Engineer: The target is a GIY-YIG catalytic domain-containing protein from Eubacteriales: MKDKKSKKALRAQYEERTITGGVYVIRNTQSGQILLESTTDLTGSRNRFDFARKTGAGVNLKLQRDWSHLGGDQFEFEVLETLDKSETQTGEAFAEDLEVLEEFWQEKLKDAYFY

The starting antibody Fv, with heavy (H:) and light (L:) chains each numbered sequentially, is: VH: EVQLQQSGPELVQPGASVKISCKTSGYNFEFFTMHWVKQSHGKSLEWIGGIWPLLGKTSYKQSFKDKATLTVDKSSSTAYMELNSLTSEDSAVYYCATGGYQYWGQGTLVTVSA VL: DILLTQSPAILSVSPGERVSFSCRASQSVRSGLHWFQQRINGSPRLLIEYASDLVSGIPSRFSGSGSGTDFTLTINSVESEDIADYYCQQASGLPLTFGSGTKLEIK

Computed backbone of the complex, before any changes:
């Protein structure tokens, strides 16, 4: 009992301080058209998408035309790959790693239907 | 030229399954949602569901969730719809469509014998 | 489910006449409404997307208008090749839904 409680508390503390970025798409579910982006704060980017979906506010400029036609319910946030920041890494180096990861995904998806 | 070539007509017994193919060419199959649509004789069109081939993400109309299964084979640029537990109510023409509904297959007639 | 009501069920017109097709949604679909033509024994053909955007390769005699719940497809001068069924389809809400159709007949 005590060991399970301590392990859960340690995991929660670790997860709170871990900085997770990633590469994601916002996908128009009707067409398959995607907006591909990277972020140093994947939770923050997902939260901004969820807010735009619920309220219509803060919709990414590239999506606004289709969003105005269809509404936010026709869009989904899909994570392609995550990257945790190492403790020894600067924020600038982390951002550079994510730009490289985004370039990798842009090349992998070069024939996709982009916004 | 974008082409969606569907498999030929099916005459099947009640309770059977059928798997309809939609072979595509002339566009990047992986990156466009493939939709499936039912049209019963003399009736309007009914959306069944869609699949995004890149990640295999599917969505279904609730009434088709236990009836239809959408899959893809990326290597052959072919989408599939399997219909199970067929009844006479499943007799219809079935279409595949992609590119924001700009491109349609020729339709596949499924007839479930009484 | 969003119900699309098309009226009338049948339009009968002479060549060269202007004709309009009505589609009414049971709730707002914004401008996420598309129009299709289906000739006998043919597949649906997309004419208008997003209420008013003419699809490449579709004759300019076709046009669309409306937003929210009330939409209109117009053929400004009907030709004999326009004999078909016409459907509206909404893409704003899940599940996607189609109207019941309007049959165009040429006198």
């Amino acid at each position: 009992m005590k060991d399970k409680k301590s392990k859960k508390a340690l995991r929660a503390q670790y997860e709170e301080r871990t900085i997770t970025g990633g590469v994601y798409v916002i996908r128009n579910t009707q067409s398959g058209q995607i907006l591909l982006e990277s972020t140093t704060d994947l939770t923050g980017s997902r939260n901004r998408f969820d807010f735009a979906r619920k309220t219509g506010a803060g919709v990414n400029l590239k999506l606004q035309r289709d969003w105005s036609h269809l509404g936010g319910d026709q869009f989904e946030f899909e994570v392609l790959e995550t990257l945790d920041k190492s403790e020894t890494q600067t924020g600038e180096a982390f951002a550079e790693d994510l730009e490289v990861l985004e370039e990798f995904w842009q090349e992998k998806l070069k024939d996709a239907y982009f916004y | 030229e974008v082409q969606l070539q569907q498999s030929g007509p099916e005459l099947v017994q009640p309770g059977a399954s059928v798997k309809i193919s939609c072979k595509t060419s002339g566009y990047n199959f992986e990156f466009f949602t493939m939709h499936w649509v039912k049209q019963s004789h003399g009736k309007s069109l009914e959306w069944i569901g869609g699949i995004w081939p890149l990640l295999g993400k599917t969505s279904y109309k609730q009434s088709f969730k236990d009836k239809a299964t959408l899959t893809v084979d990326k290597s052959s640029s072919t989408a599939y719809m399997e219909l199970n537990s067929l009844t006479s109510e499943d007799s219809a023409v079935y279409y595949c469509a992609t590119g924001g509904y700009q491109y349609w297959g020729q339709g596949t007639l499924v007839t479930v014998s009484a | 489910d969003i119900l699309l009501t098309q009226s009338p069920a049948i339009l009968s017109v002479s060549p060269g006449e202007r004709v309009s097709f009505s589609c009414r949604a049971s709730q707002s679909v914004r401008s996420g409404l598309h129009w299709f033509q289906q000739r006998i024994n043919g597949s649906p053909r997309l004419l208008i997307e997003y209420a008013s955007d003419l699809v490449s390769g579709i004759p300019s005699r076709f046009s669309g208008s409306g937003s929210g719940t009330d939409f209109t497809l117009t053929i400004n001068s009907v030709e004999s090749e326009d004999i078909a069924d016409y459907y509206c389809q909404q893409a704003s809400g899940l599940p996607l839904t189609f109207g019941s159709g309007t049959k165009l007949e040429i006198k």

Analyst: Every structure and binding outcome here is a prediction, with no measurement behind it.

Engineer: Tell me if L:A91V compromises binding.

Analyst: No, predicted binding is intact. Valine keeps alanine's contact with target Q30 and its backbone hydrogen bond to target Q74, though H:T33 and H:H35 lose hydrogen bonds to the target backbone. With no gain, the parent sequence stays.

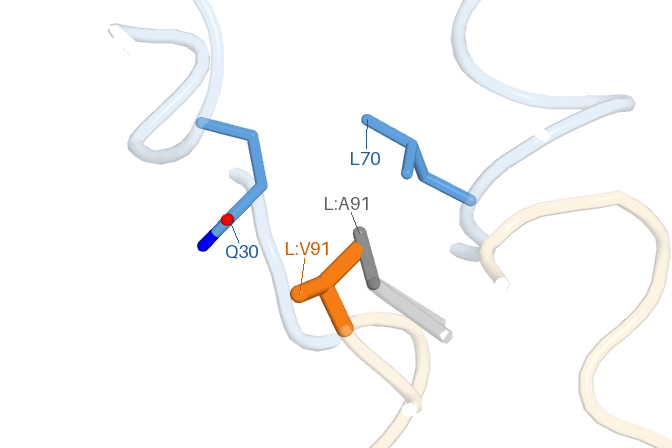
L:A91V beside target Q30 and L70, with the old side chain gray, the new one orange and target residues blue. These views use one predicted model apiece and draw its polar contacts as dashes; some don't hold up in repeat predictions, and the text doesn't count them.

Engineer: Up, down, or flat: binding after L:S31V?

Analyst: Down, in the prediction. Serine hydrogen-bonds to target H69 through both backbone and side chain. Valine lacks the hydroxyl, which may matter, but the variant has no reliable structure to confirm that.

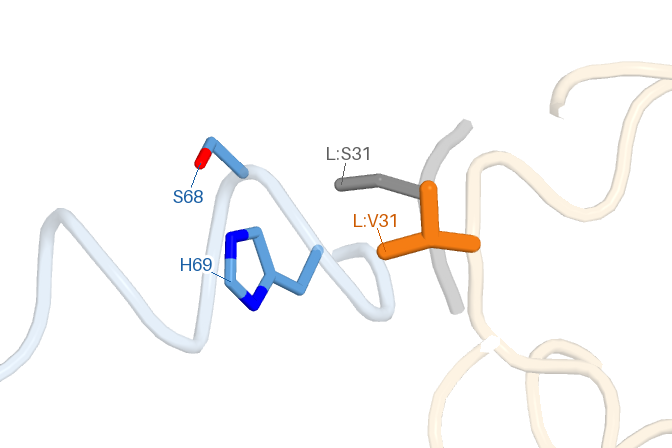
L:S31V near target S68 and H69.

Engineer: Should I expect L:G32V to boost binding?

Analyst: No, expect a steep decline. This glycine makes a backbone hydrogen bond with target H69. The variant cannot be placed with confidence; perhaps a side chain disturbs that close approach.

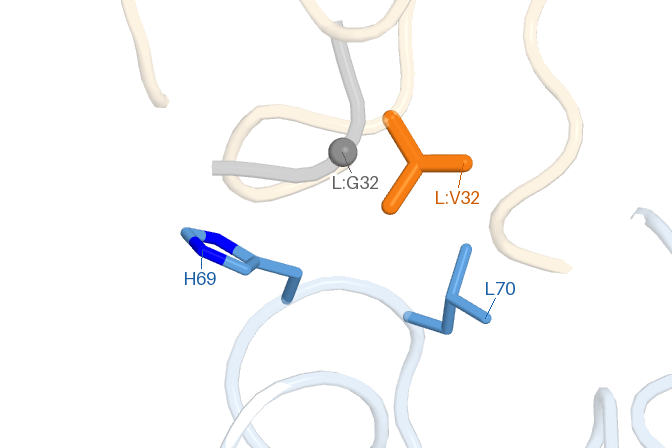
L:G32V beside target H69 and L70.

Engineer: I need a binder at least as good as the parent sequence. Does L:S31N clear that bar?

Analyst: No, it is predicted to fall short. Asparagine makes the same kinds of contact with target H69 as serine, so the contacts don't explain the drop.

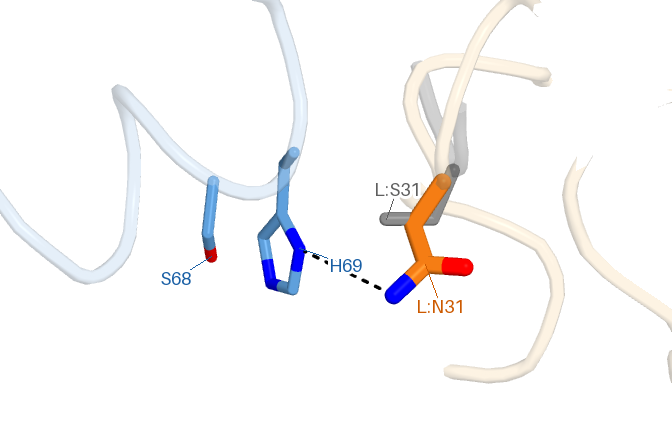
L:S31N near target S68 and H69.

Engineer: Tell me if L:G32I compromises binding.

Analyst: No, modelled binding is about level, though the antibody shifts. Isoleucine gives up the backbone bond to target H69 and rests against target L70 and Q74. H:T33 trades bonds to target T29 and S31 for one to R27, H:F32 moves from target Y113 to G32, and H:K57 gains a salt bridge to target E76. The new contacts may offset the losses. The parent sequence stays.

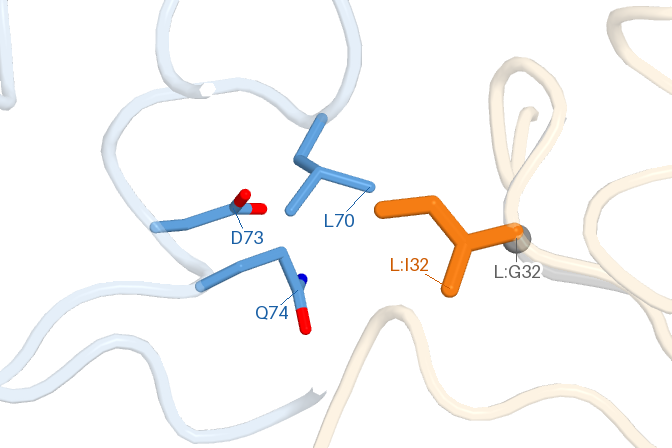
L:G32I near target L70, D73 and Q74, with the old binder laid onto the new pose.

Engineer: Up, down, or flat: binding after H:W52F/L:L96I?

Analyst: Up, by prediction, and this becomes the parent sequence. The smaller ring at H:52 stays against target R27 and touches target G32 instead of I34, while L:I96 keeps the contact with target Q30. Elsewhere, H:L55 meets target E78, H:Y101 hydrogen-bonds to target Q30, and the L:G93 backbone bonds to target Q74. The loops may settle more closely, but neither substitution can be credited alone.

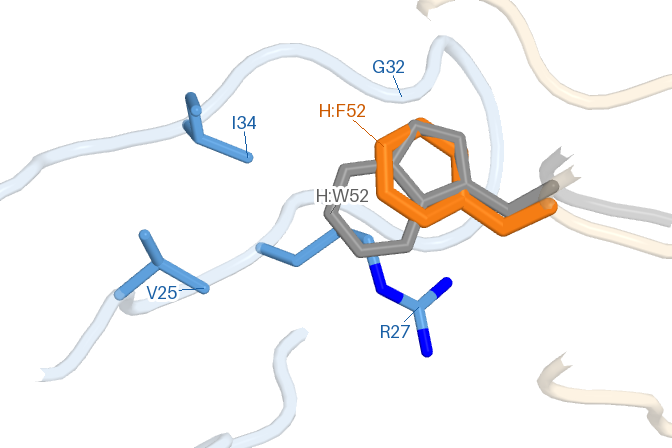
H:W52F among target V25, R27, G32 and I34.

Engineer: Should I expect H:F31I/H:L55E to boost binding?

Analyst: No, expect a large decline. In the parent sequence, H:F31 lies against target D111 and A112, and H:L55 against target E78. The variant has no dependable pose. Losing the ring could hurt, as could putting a negative charge beside E78, and this trial cannot separate the two.

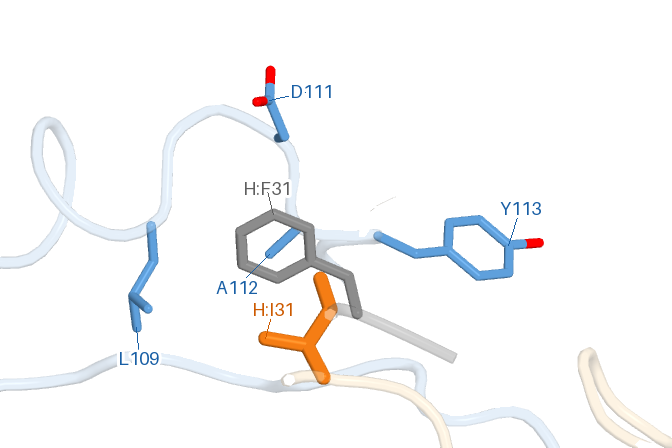
H:F31I near target L109, D111, A112 and Y113.

Engineer: I need to at least match the parent sequence. Does H:Y101Q do that?

Analyst: No, its computed binding falls short. Tyrosine hydrogen-bonds to target Q30, whereas glutamine finds no lasting contact, and L:R30 also loses touch with target L70. Glutamine can form hydrogen bonds but probably lacks the reach here.

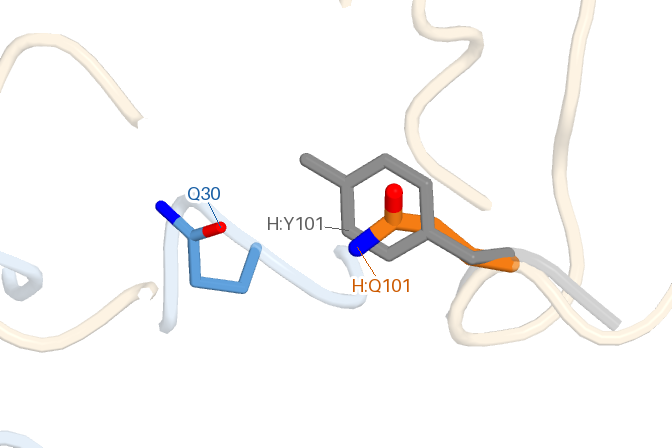
H:Y101Q beside target Q30.

Engineer: Tell me if H:F32Y/L:G93P compromises binding.

Analyst: Yes, predicted binding is severely compromised. H:F32 normally sits against target Y113, and the L:G93 backbone bonds to target Q74. Tyrosine adds a hydroxyl to accommodate, while proline restricts the backbone and removes its amide hydrogen. Either could be responsible, and there is no trustworthy pose to consult.

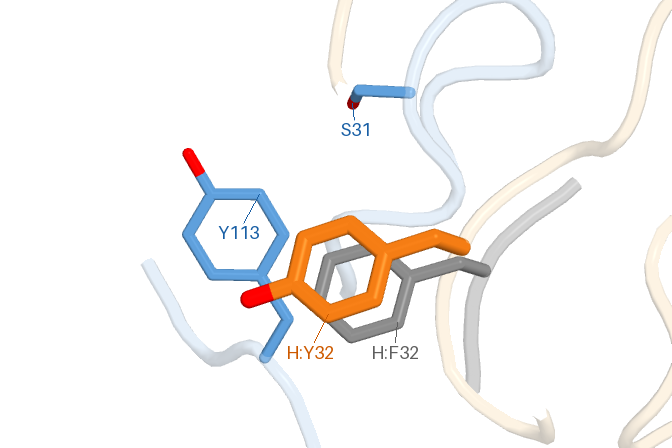
H:F32Y near target S31 and Y113.

Engineer: Up, down, or flat: binding after L:R30N/L:A91P?

Analyst: Down, as modelled. The long arginine lies along target H69, L70 and G71, while asparagine only grazes S68 and H69. Proline keeps alanine's contacts and adds target L70, and L:S92 gains a bond to the target H69 backbone. However, the backbone bonds from L:S31 to H69 and L:G93 to Q74 disappear, as does the H:L55 contact with target E78. The pair's losses seem to outweigh its gains.

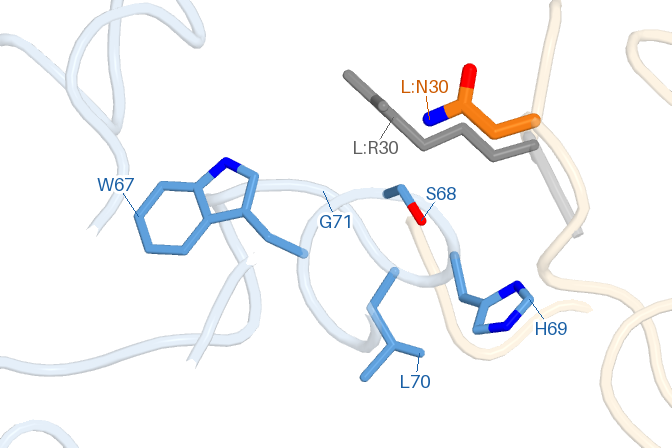
L:R30N along target W67, S68, H69, L70 and G71.

Engineer: Should I expect L:A91F/L:L94K to boost binding?

Analyst: No, expect a sharp decline. L:A91 touches target Q30 and bonds through its backbone to target Q74, which L:L94 also contacts. A large ring might crowd this spot, or lysine might replace leucine's nonpolar contact poorly. The variant's placement is too uncertain to tell.

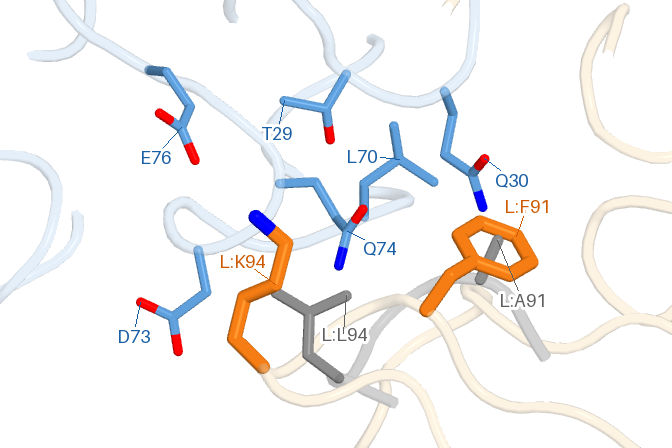
L:A91F/L:L94K around target Q30, L70, Q74 and E76.

Engineer: I need something no worse than the parent sequence. Does H:Y101F qualify?

Analyst: No, it is predicted to fall far short, with no reliable pose. Phenylalanine removes only the hydroxyl that bonds to target Q30. Together with the glutamine result, this suggests the position needs a polar group held out at the end of a ring.

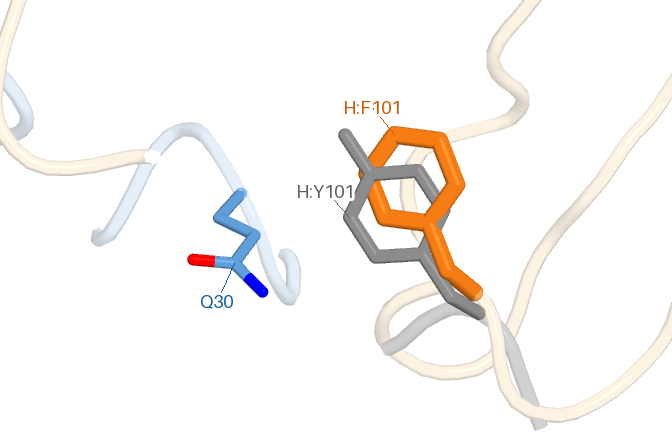
H:Y101F beside target Q30.

Engineer: Tell me if H:T33I compromises binding.

Analyst: Yes, heavily, according to the prediction. Threonine hydrogen-bonds to the backbone of target T29 and G32, and its own backbone pairs with target S31. Isoleucine is similarly branched but larger and has no hydroxyl, so it probably cannot hold that loop, though its pose is unresolved.

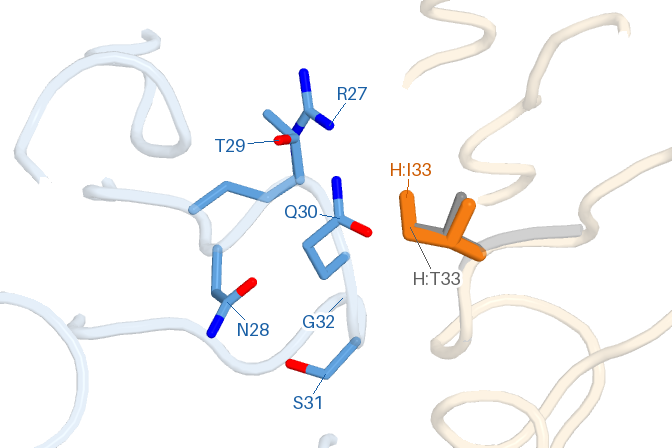
H:T33I beside target R27 through G32.

Engineer: Up, down, or flat: binding after L:G32H?

Analyst: Far down, as computed, with no clear placement. Like valine, histidine may obstruct the backbone's approach to target H69. Isoleucine held level in the earlier parent sequence, but with a shifted pose, so this arrangement seems to favor glycine.

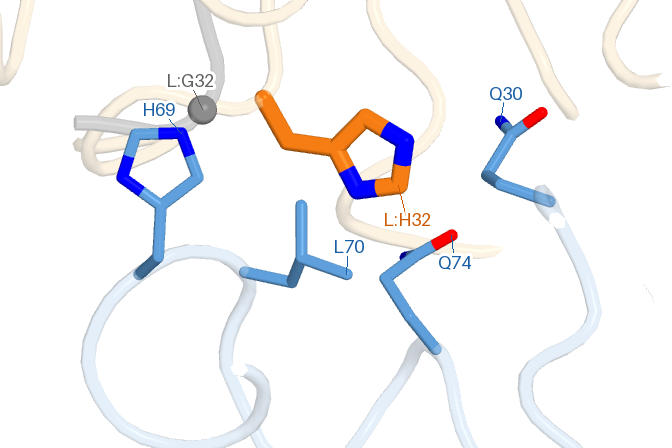
L:G32H among target Q30, H69, L70 and Q74.

Engineer: Should I expect L:I96V to boost binding?

Analyst: Yes, a boost is predicted, and this becomes the parent sequence. Isoleucine presses against target Q30, while the shorter valine only brushes Q30 and Q74. Lighter contact doesn't itself explain a gain, though it may leave Q30 more room among its hydrogen-bonding partners.

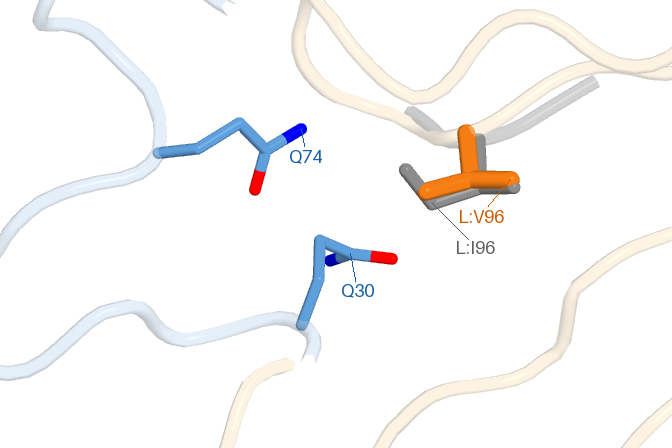
L:I96V near target Q30 and Q74.

Engineer: I need a binder at least as good as the parent sequence. Does H:L54F clear that bar?

Analyst: Yes, it is predicted to surpass it, and the substitution is kept. Leucine contacts target L109, whereas phenylalanine reaches both L109 and W105, a helical turn apart. The larger ring probably covers this hydrophobic patch more fully.

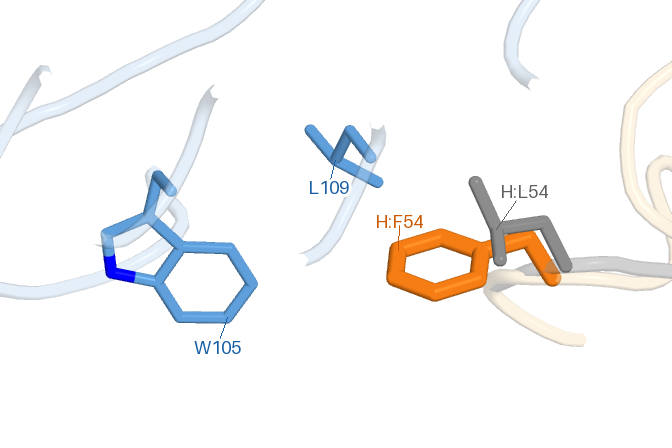
H:L54F beside target W105 and L109.

Engineer: Which design is best overall?

Analyst: The one carrying H:W52F/H:L54F/L:L96V, which is predicted to bind far better than the start and has a confidently modelled interface: VH: EVQLQQSGPELVQPGASVKISCKTSGYNFEFFTMHWVKQSHGKSLEWIGGIFPFLGKTSYKQSFKDKATLTVDKSSSTAYMELNSLTSEDSAVYYCATGGYQYWGQGTLVTVSA VL: DILLTQSPAILSVSPGERVSFSCRASQSVRSGLHWFQQRINGSPRLLIEYASDLVSGIPSRFSGSGSGTDFTLTINSVESEDIADYYCQQASGLPVTFGSGTKLEIK

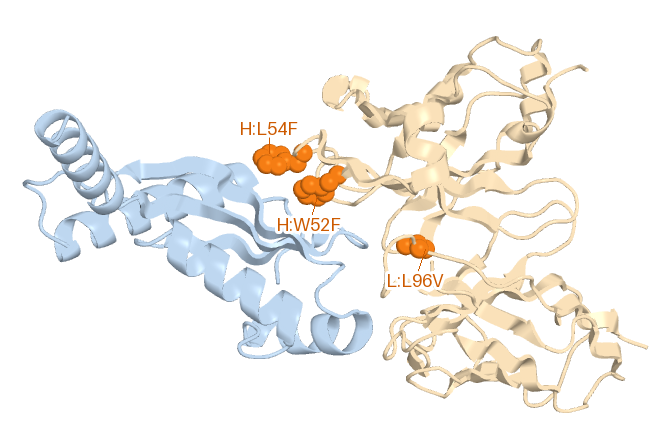
The final complex, with the target pale blue, the binder pale orange and side chains that differ from the start as orange spheres.

Engineer: What does this target want from a binder?

Analyst: The predictions favor well-placed hydrogen bonds to the target loop from T29 to G32, supplied by H:T33, H:H35 and H:Y101, with a compact valine at L:96 beside them. They favor phenylalanine at H:54 against target W105 and L109. The best design also has phenylalanines at H:31 and H:32, facing target L109 to Y113, and at H:52, facing target R27, though these were only changed in pairs.

Around target H69, L70 and Q74, they favor the small L:S31 and L:G32, alongside the long L:R30 and backbone bonds from L:A91 through L:G93. Salt bridges from H:K57 to target E78 and L:D53 to target R65 persist, but neither position was varied.

The predictions argue against replacing the hydroxyl-bearing H:T33, H:Y101 or L:S31, and against valine or histidine at L:32. The unfavorable pairs also suggest caution with prolines at L:91 or L:93, a large ring at L:91, and charges in place of H:L55 or L:L94.